Sequence changes in a minibinder against a Desulfosarcina phasin domain

The target is a phasin domain-containing protein from Desulfosarcina.

Target sequence: MDQKQMFKHMVDFNQVVFYNFFQALTLFQSQIERIANSAIDQADWIPDESLKAIELWDKSFKAACGHFRSNVDQSYEQIKKYFSG

Starting binder sequence: SSQAERNAQILAQFVEIVRRIIDRLARRRRRRRANGEETEEDEELDAEIDDLLERAERLLAEADFPEDILEQLQRLLAIFRRAYRALS

Co-folded model of the target and the binder:
């Protein structure tokens, strides 16, 4: 395996590790969403003001995760393009 | 890398603490609606919520999360603190 191939494998590994982290973020967001929906259905602990804040937070969090993932994906794609020849 | 693995571990711990915060806030609200006056049990529950919030903040300080993600997680904790203040 030459230096170019070793570098590509290192990049692929780092990409997998970043994907695992973003997958964990997505699962976390889904858990918060489920908890907020359960509170609405059962008139539970959350004041209306806090429910609205969590709903807005959920949209902002999804957007932040999506934008960062897209930027990371583009960066990895550009790196791999330079070394694929 | 080991940093991304450490971030995943910190996130897992943060998720667990958030679940505990939500559970404690739910118990505190139910007690507020049932009781007109605070009891020793309410004070102990409040201390638990304070400790969990501080631990969550410390986890975020130890993490090396992307800045935008860190800010959103901090905003989530701020929402919990505001909900908590509405109960005390």
């Amino acid at each position: 395996m030459d230096q170019k191939q070793m570098f590509k494998h290192m990049v692929d590994f780092n990409q997998v590790v970043f994907y695992n982290f973003f997958q964990a973020l997505t699962l976390f967001q889904s858990q918060i969403e489920r908890i907020a929906n359960s509170a609405i259905d059962q008139a539970d602990w959350i004041p209306d003001e806090s429910l609205k804040a969590i709903e807005l937070w959920d949209k902002s969090f999804k957007a932040a995760c999506g934008h960062f993932r897209s930027n990371v994906d583009q960066s990895y794609e550009q790196i791999k393009k330079y070394f694929s020849g | 890398s080991s940093q991304a693995e450490r971030n995943a571990q910190i996130l897992a711990q943060f998720v667990e603490i958030v679940r505990r915060i939500i559970d404690r806030l739910a118990r505190r609200r139910r007690r507020r609606r049932a009781n007109g006056e605070e009891t020793e049990e309410d004070e102990e529950l409040d201390a638990e919520i304070d400790d969990l919030l501080e631990r969550a903040e410390r986890l975020l300080a130890e993490a090396d999360f992307p800045e935008d993600i860190l800010e959103q997680l901090q905003r989530l904790l701020a929402i919990f603190r505001r909900a908590y203040r509405a109960l005390s």

Every structure and outcome here comes from computational prediction, and none from measurement.

1. We begin with two binder swaps, p.Leu11Tyr and p.Arg75Ser, which together are predicted to diminish binding. In helix 1, Tyr11 keeps leucine's contacts with target Phe21, Ala24 and Leu25 and adds Phe28. In helix 3, the short Ser75 nearly loses target Trp57, against which arginine lay. Either swap could be responsible, and the starting design remains the current lead.

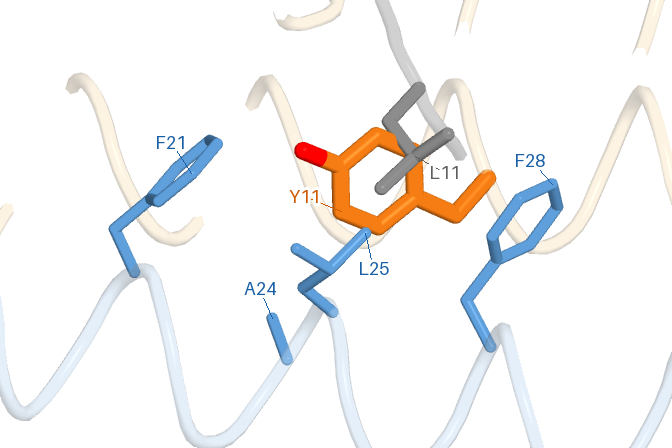
The p.Leu11Tyr swap, with the old side chain gray, the new one orange, and target Phe21, Ala24, Leu25 and Phe28 blue. Dashes in these pictures mark polar contacts in a single prediction; the text goes by what most predictions agree on, which may be fewer bonds.

2. With p.Arg30Glu and p.Arg82Gln, predicted affinity is lower. Reversing the charge at binder position 30 removes a salt bridge to target Asp44, a plausible cause, and binder Ala26 also loses target Trp45. The new Gln82 only grazes target Ser50.

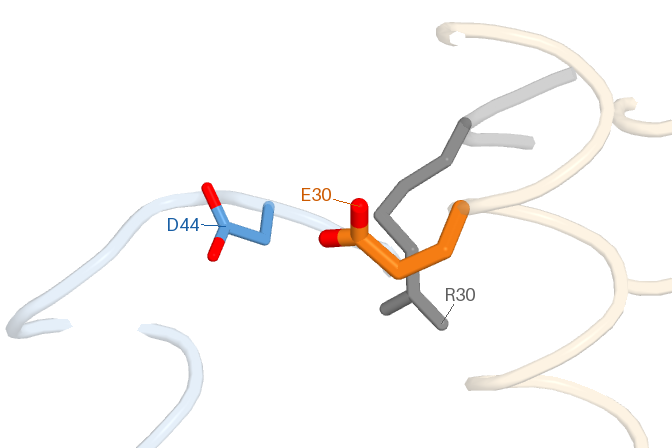
The p.Arg30Glu swap beside target Asp44.

3. Next come p.Ala4Asp and p.Ile22Tyr, both in helix 1, and the prediction is essentially unchanged. Asp4 gives up alanine's close contact with target Val17, while the larger Tyr22 keeps target Ile35 and Trp45 and reaches Ala39. A loss and a gain may cancel, and neither swap is kept.

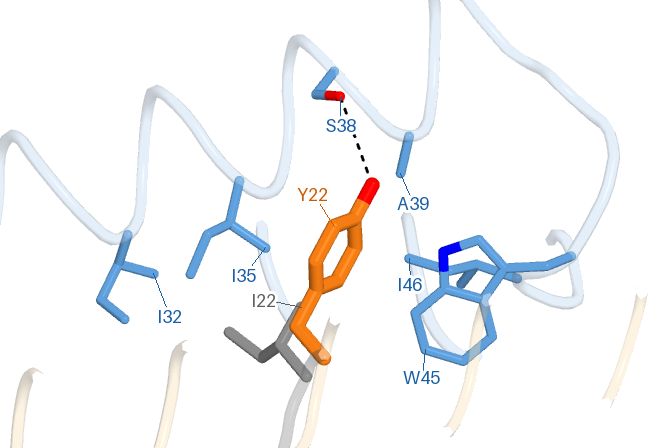
The p.Ile22Tyr swap among target residues including Ile35, Ala39 and Trp45.

4. The variant carrying p.Ile69Val and p.Ala83Lys comes out far behind in the prediction. In the current lead, Ile69 nestles against target Leu25, Ala64 and Cys65, and Ala83 skims target Trp45 and Ser50. The variant cannot be placed reliably, so we can only suspect that trimming a nonpolar contact or adding a charge near tryptophan is costly.

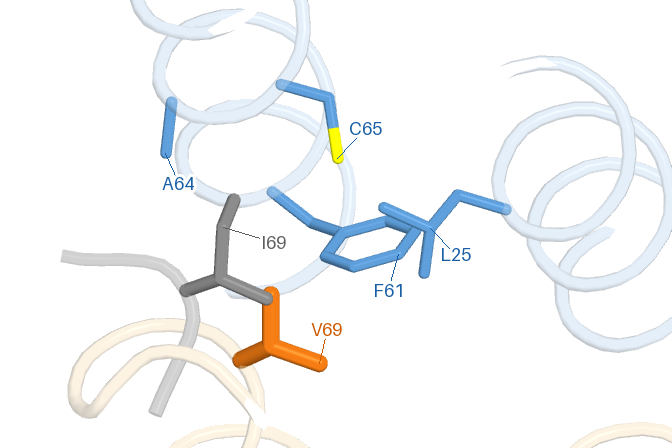
The p.Ile69Val swap with target Leu25, Phe61, Ala64 and Cys65.

5. Combining p.Pro66Val, p.Arg75Tyr and p.Phe80His is predicted to diminish binding sharply. Beforehand, Pro66 in the binder's loop rests on target Phe21 and Phe68, Arg75 lies against target Trp57, and Phe80 brushes target Trp45. No dependable arrangement emerges afterward, so contacts cannot tell us which swap matters.

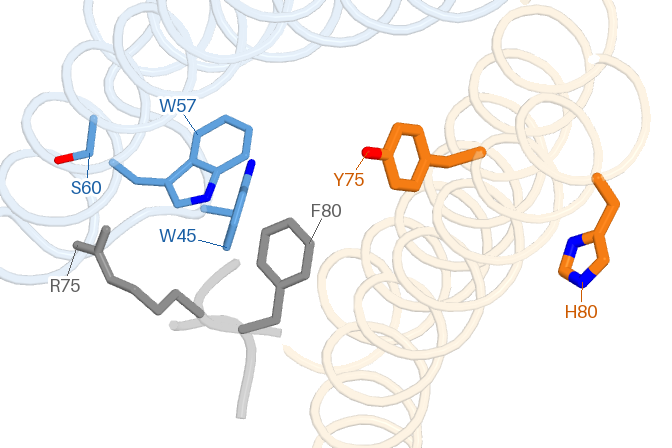
The p.Phe80His and p.Arg75Tyr swaps, overlaid on the earlier design's pose, with target Trp45, Trp57 and Ser60.

6. Now take p.Val18Ile and p.Ala83Leu: this pair is predicted to boost binding. Binder residue 18 trades target Phe28 for Ile32, and Leu83 reaches target Pro47, where alanine hardly met the target. Helix 1 also gains contacts with target Gln31 and Ile35, although helix 3 sheds some packing. Longer nonpolar side chains plausibly fill spare room, but we cannot divide the credit. This variant becomes the current lead.

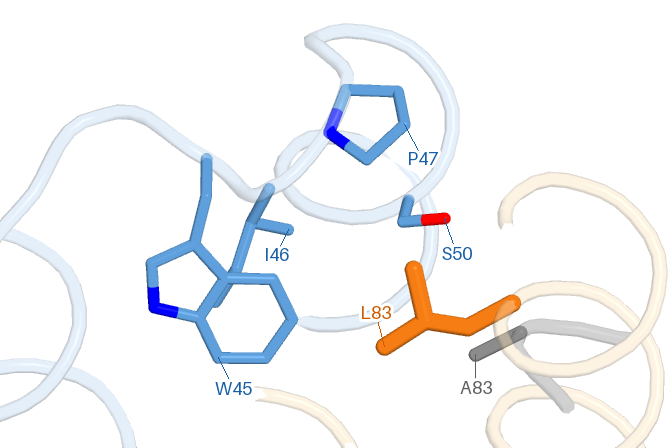
The p.Ala83Leu swap with target Trp45, Ile46, Pro47 and Ser50.

7. Introducing p.Ala8Gln and p.Phe65Leu leaves predicted affinity about level. Gln8, like alanine, only skims target Ala24. In the binder's loop, Leu65 preserves phenylalanine's contact with target Phe21, suggesting that a nonpolar side chain can serve here without a ring. The current lead stays.

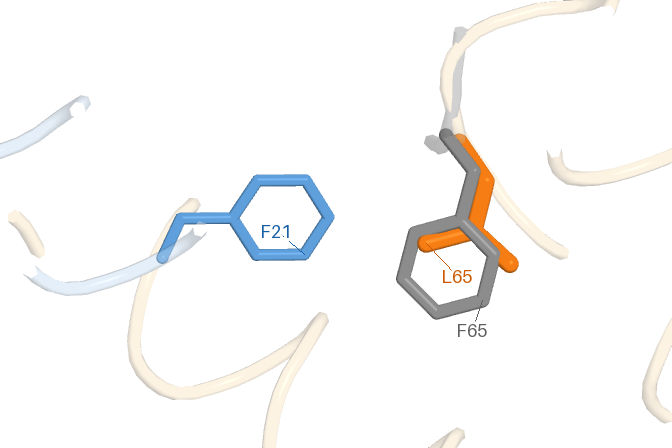
The p.Phe65Leu swap next to target Phe21.

8. For p.Ala26Val with p.Phe65Lys, predicted affinity is much lower. The original residues contact target Trp45 and Phe21, respectively, but the variant's placement is too uncertain to read new contacts. Since leucine is tolerated at binder position 65, lysine's charge is a reasonable suspect, though the branched Val26 may contribute.

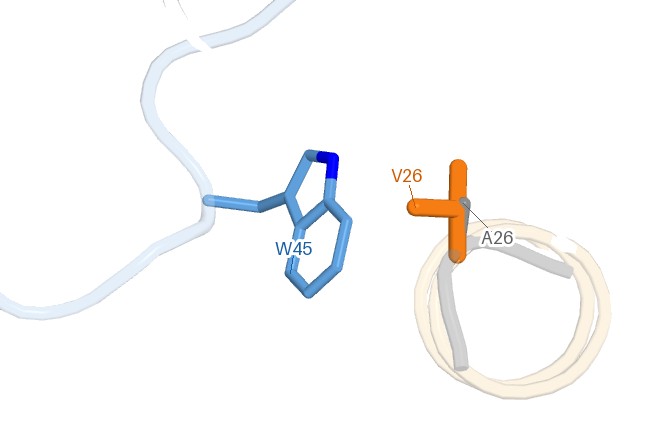
The p.Ala26Val swap, superimposed on the earlier design's pose, with target Trp45.

9. The swaps p.Ile22Asp and p.Pro66Lys put the design far behind in the prediction. Asp22 retains target Ile35 but loses Trp45, and Lys66 retains target Phe68 but loses Phe21. Binder Ala26 and Leu83 also let go of the target's loop at Trp45 and Pro47. Both swaps bring charge to nonpolar surfaces, where shedding water is probably expensive.

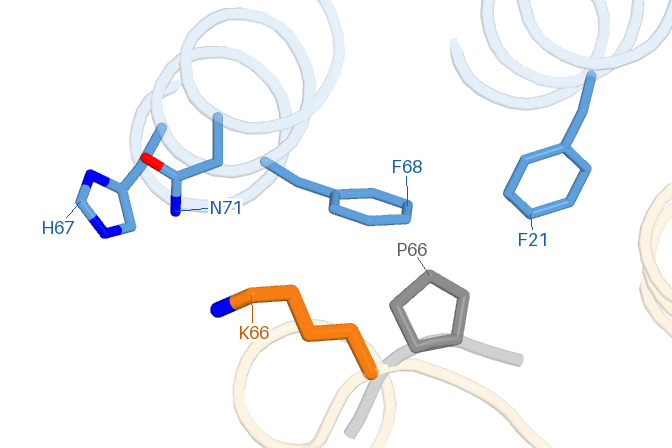
The p.Pro66Lys swap with target Phe21, His67, Phe68 and Asn71.

10. Pairing p.Pro66Leu with p.Leu76Tyr is predicted to diminish binding greatly. Yet Leu66 keeps target Phe21 and Phe68 and adds Phe22, while Tyr76 still meets target Ile32 and Trp57. The contacts do not explain the drop, though tyrosine's bulk or the loss of proline's rigidity might.

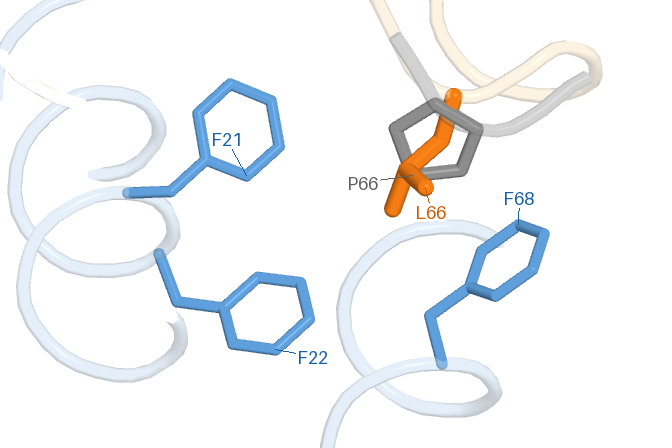
The p.Pro66Leu swap with target Phe21, Phe22 and Phe68.

11. With p.Ala26Leu and p.Asp68Glu, the variant comes out ahead in the prediction. Leu26 holds target Trp45 and extends to Gln42, although binder Leu25 loses that tryptophan. Glu68 hydrogen-bonds to target His67 and the backbone of target Phe68, where the shorter aspartate had no lasting contact. Extra reach may help at either site, and both swaps enter the current lead.

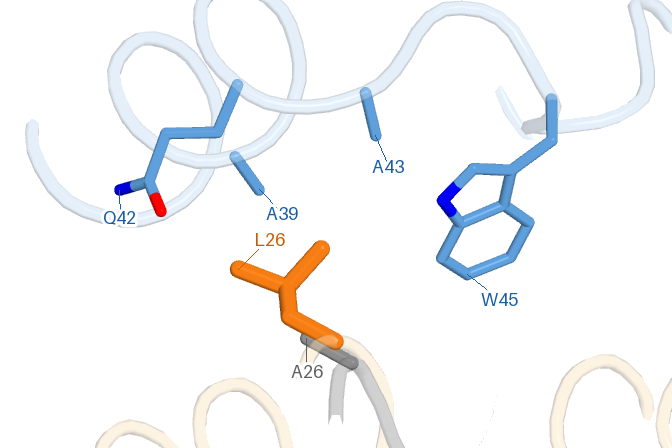
The p.Ala26Leu swap with target Ala39, Gln42, Ala43 and Trp45.

12. Three helix 1 swaps, p.Ala8Val, p.Ile22Val and p.Arg29Gly, give higher predicted affinity. Val8 settles against target Phe21 and Ala24, where alanine only grazed the latter, and Val22 maintains the contact with target Ile35. Gly29 largely releases target Trp45, but binder Arg33 now leans on that ring, and binder Phe80 gains target Ile54. The added packing may explain the gain, with no single swap isolated. All three are carried forward.

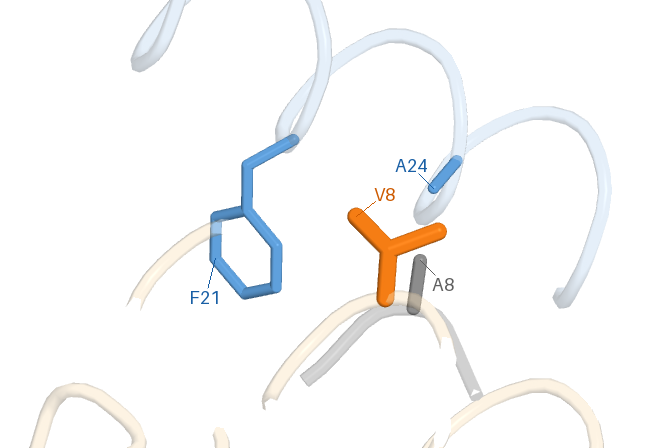
The p.Ala8Val swap beside target Phe21 and Ala24.

13. We turn to p.Ser1Leu, p.Leu11Val and p.Phe65Thr, and predicted affinity is far lower. The binder shifts on the target. Leu11 was seated against target Ala24, Leu25 and Phe28, whereas valine makes only glancing contacts. Binder residues 8 and 65 both lose target Phe21, and Leu1 finds no stable partner. The likely cost is a loosened grip on this hydrophobic patch.

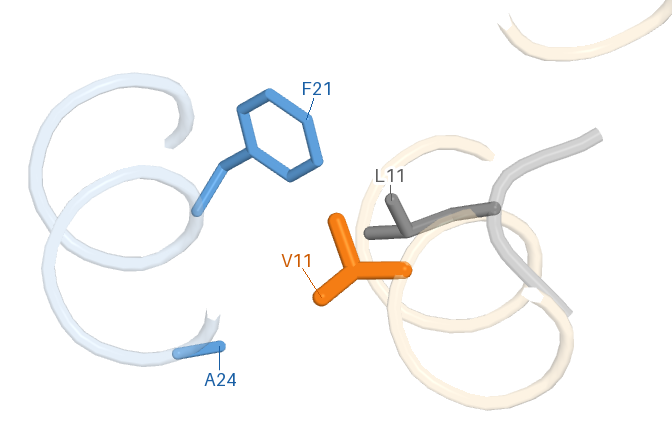
The p.Leu11Val swap, with the old binder overlaid on the new pose, near target Phe21 and Ala24.

14. The combination of p.Phe14Leu, p.Pro66Ile and p.Glu68Asp roughly ties with the current lead in the prediction. Leu14 still meets target Phe28, Ile66 keeps target Phe68 but not Phe21, and Asp68 loses the hydrogen bond to target His67. New packing by binder Leu11, Ile18 and Leu73 may compensate. These swaps are not retained.

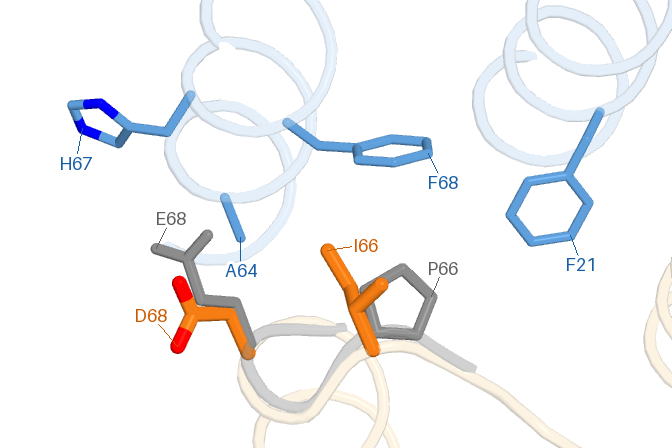
The p.Pro66Ile and p.Glu68Asp swaps with target Phe21, Ala64, His67 and Phe68.

15. When p.Phe14Leu comes with p.Gln72Leu, predicted binding hardly moves. Leu14 now only brushes target Phe28, which binder Ile18 picks up. Leu72 keeps target Ser60 and Phe61 and adds packing against Trp57. Its hydrogen bond to that tryptophan survives, as it uses the binder's backbone. Contacts with target Trp45 and His67 are lost elsewhere, and the current lead stands.

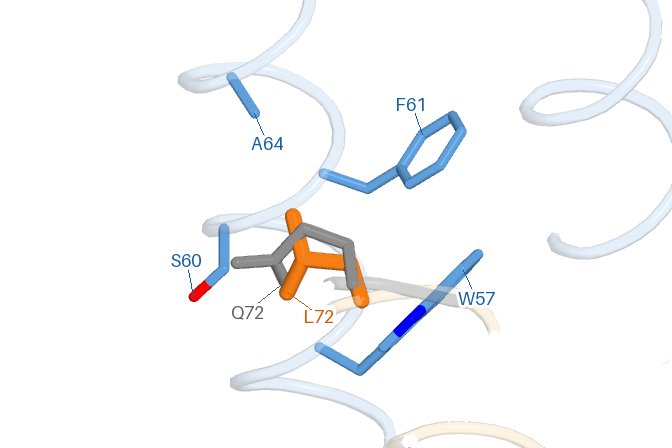
The p.Gln72Leu swap with target Trp57, Ser60, Phe61 and Ala64.

16. A variant with p.Asn7Phe, p.Leu26Ile and p.Leu76Trp comes out a long way behind in the prediction. Phe7 stays on target Phe21, Ile26 trades target Trp45 for Gln42, and Trp76 adds target Ile54 to Ile32 and Trp57. Meanwhile, binder Val8, Phe80 and Leu83 lose contacts. A large ring at position 76 may disturb the surrounding fit, consistent with variant 10, although neither variant changes that position alone.

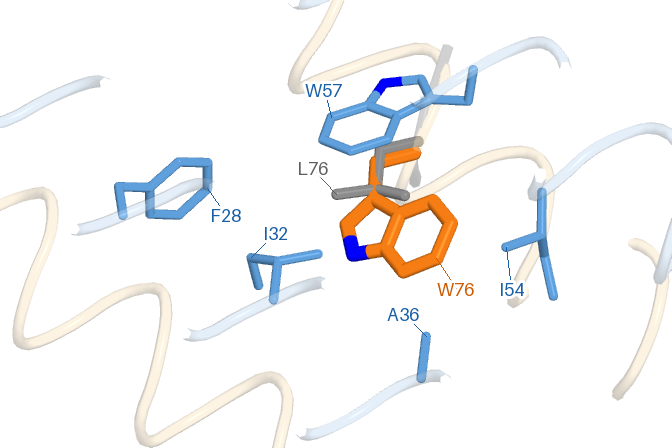
The p.Leu76Trp swap among target residues including Ile32, Ile54 and Trp57.

17. After p.Val15Thr and p.Glu68Lys, predicted affinity is much the same. Threonine, similar in shape to valine, preserves contacts with target Phe28 and Gln31. Lys68 loses target His67, while binder Arg33 gains a salt bridge to target Asp44. The histidine hydrogen bond thus looks dispensable. Neither swap is adopted.

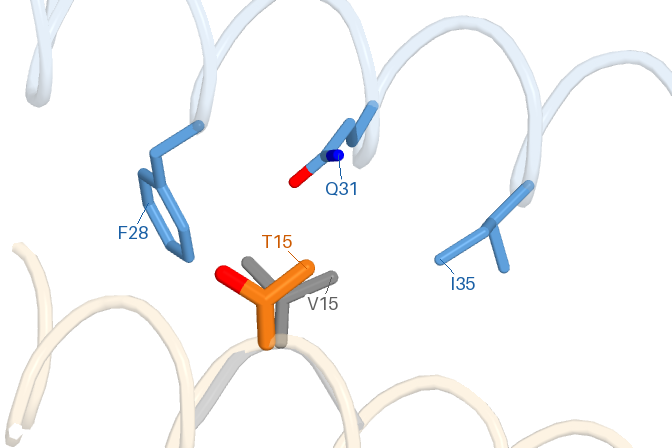
The p.Val15Thr swap with target Phe28, Gln31 and Ile35.

18. Together, p.Ala4Val and p.Glu68Met make no clear difference to the prediction. Val4 turns a faint touch on target Val17 into packing against Val17, Phe18 and Phe21. Met68 gives up the hydrogen bond and lies against target His67 and Phe68. Added contact does not by itself raise predicted affinity, and the current lead is unchanged.

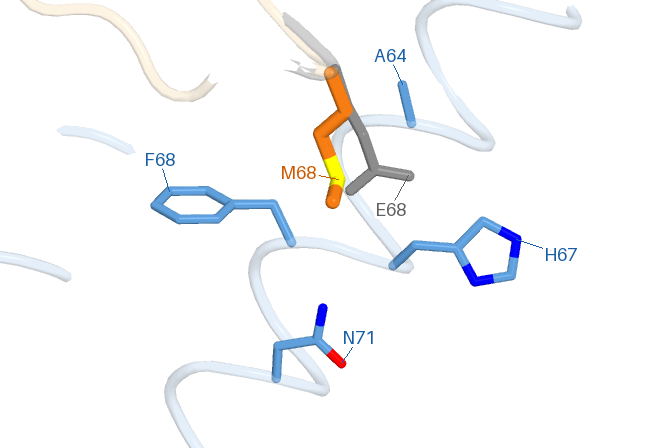
The p.Glu68Met swap with target Ala64, His67, Phe68 and Asn71.

The best design overall is variant 12, which comes out far ahead of the start in the prediction and has a confidently modelled interface. It carries p.Ala8Val, p.Val18Ile, p.Ile22Val, p.Ala26Leu, p.Arg29Gly, p.Asp68Glu and p.Ala83Leu.

Final binder sequence: SSQAERNVQILAQFVEIIRRIVDRLLRRGRRRRANGEETEEDEELDAEIDDLLERAERLLAEADFPEEILEQLQRLLAIFRRLYRALS

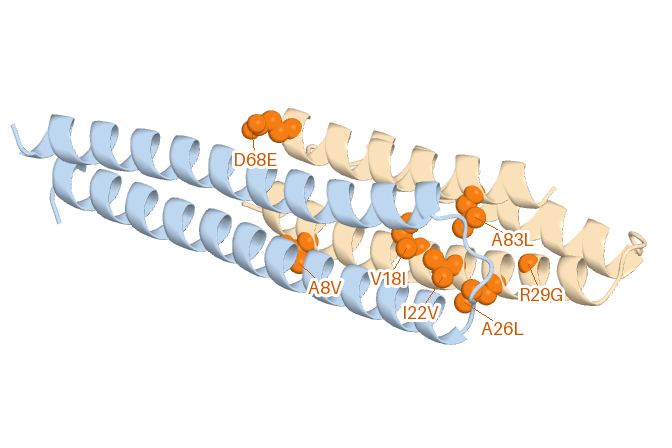
The whole final complex, with the target pale blue, the binder pale orange, and side chains that differ from the start as orange spheres.

So what does this target want? Because the swaps come in groups, each lesson about a single position is an inference. The predictions favor a broad hydrophobic face of mostly medium-sized side chains. On binder helix 1, Val8, Leu11, Phe14 and Val15 cover the target from Phe21 to Gln31, while Ile18, Val22 and Leu26 continue over target Ile32, Ile35, Ala39 and Trp45. In the binder's loop, Phe65 and Pro66 cover target Phe21 and Phe68, with leucine tolerated at 65 and isoleucine at 66.

On helix 3, the predictions favor isoleucine at 69 against target Leu25, Ala64 and Cys65, leucine at 76 against target Ile32 and Trp57, and leucine at 83 reaching target Pro47. Binder Gln72 and Ile79 also engage target Trp57, and leucine can stand in at 72. Binder position 68 is permissive, accepting either charge or methionine.

The changes to avoid, going by the variants that fall behind, are charge at binder positions 22, 65, 66 and 83, a small polar residue at 65, and large rings at 76. Shrinking Leu11 or Ile69, putting tyrosine at 11, replacing Arg75 and reversing the charge of Arg30 also warrant caution. Above all, the predictions favor modest nonpolar extensions, as at positions 8, 18, 26 and 83, that leave the central hydrophobic surface covered.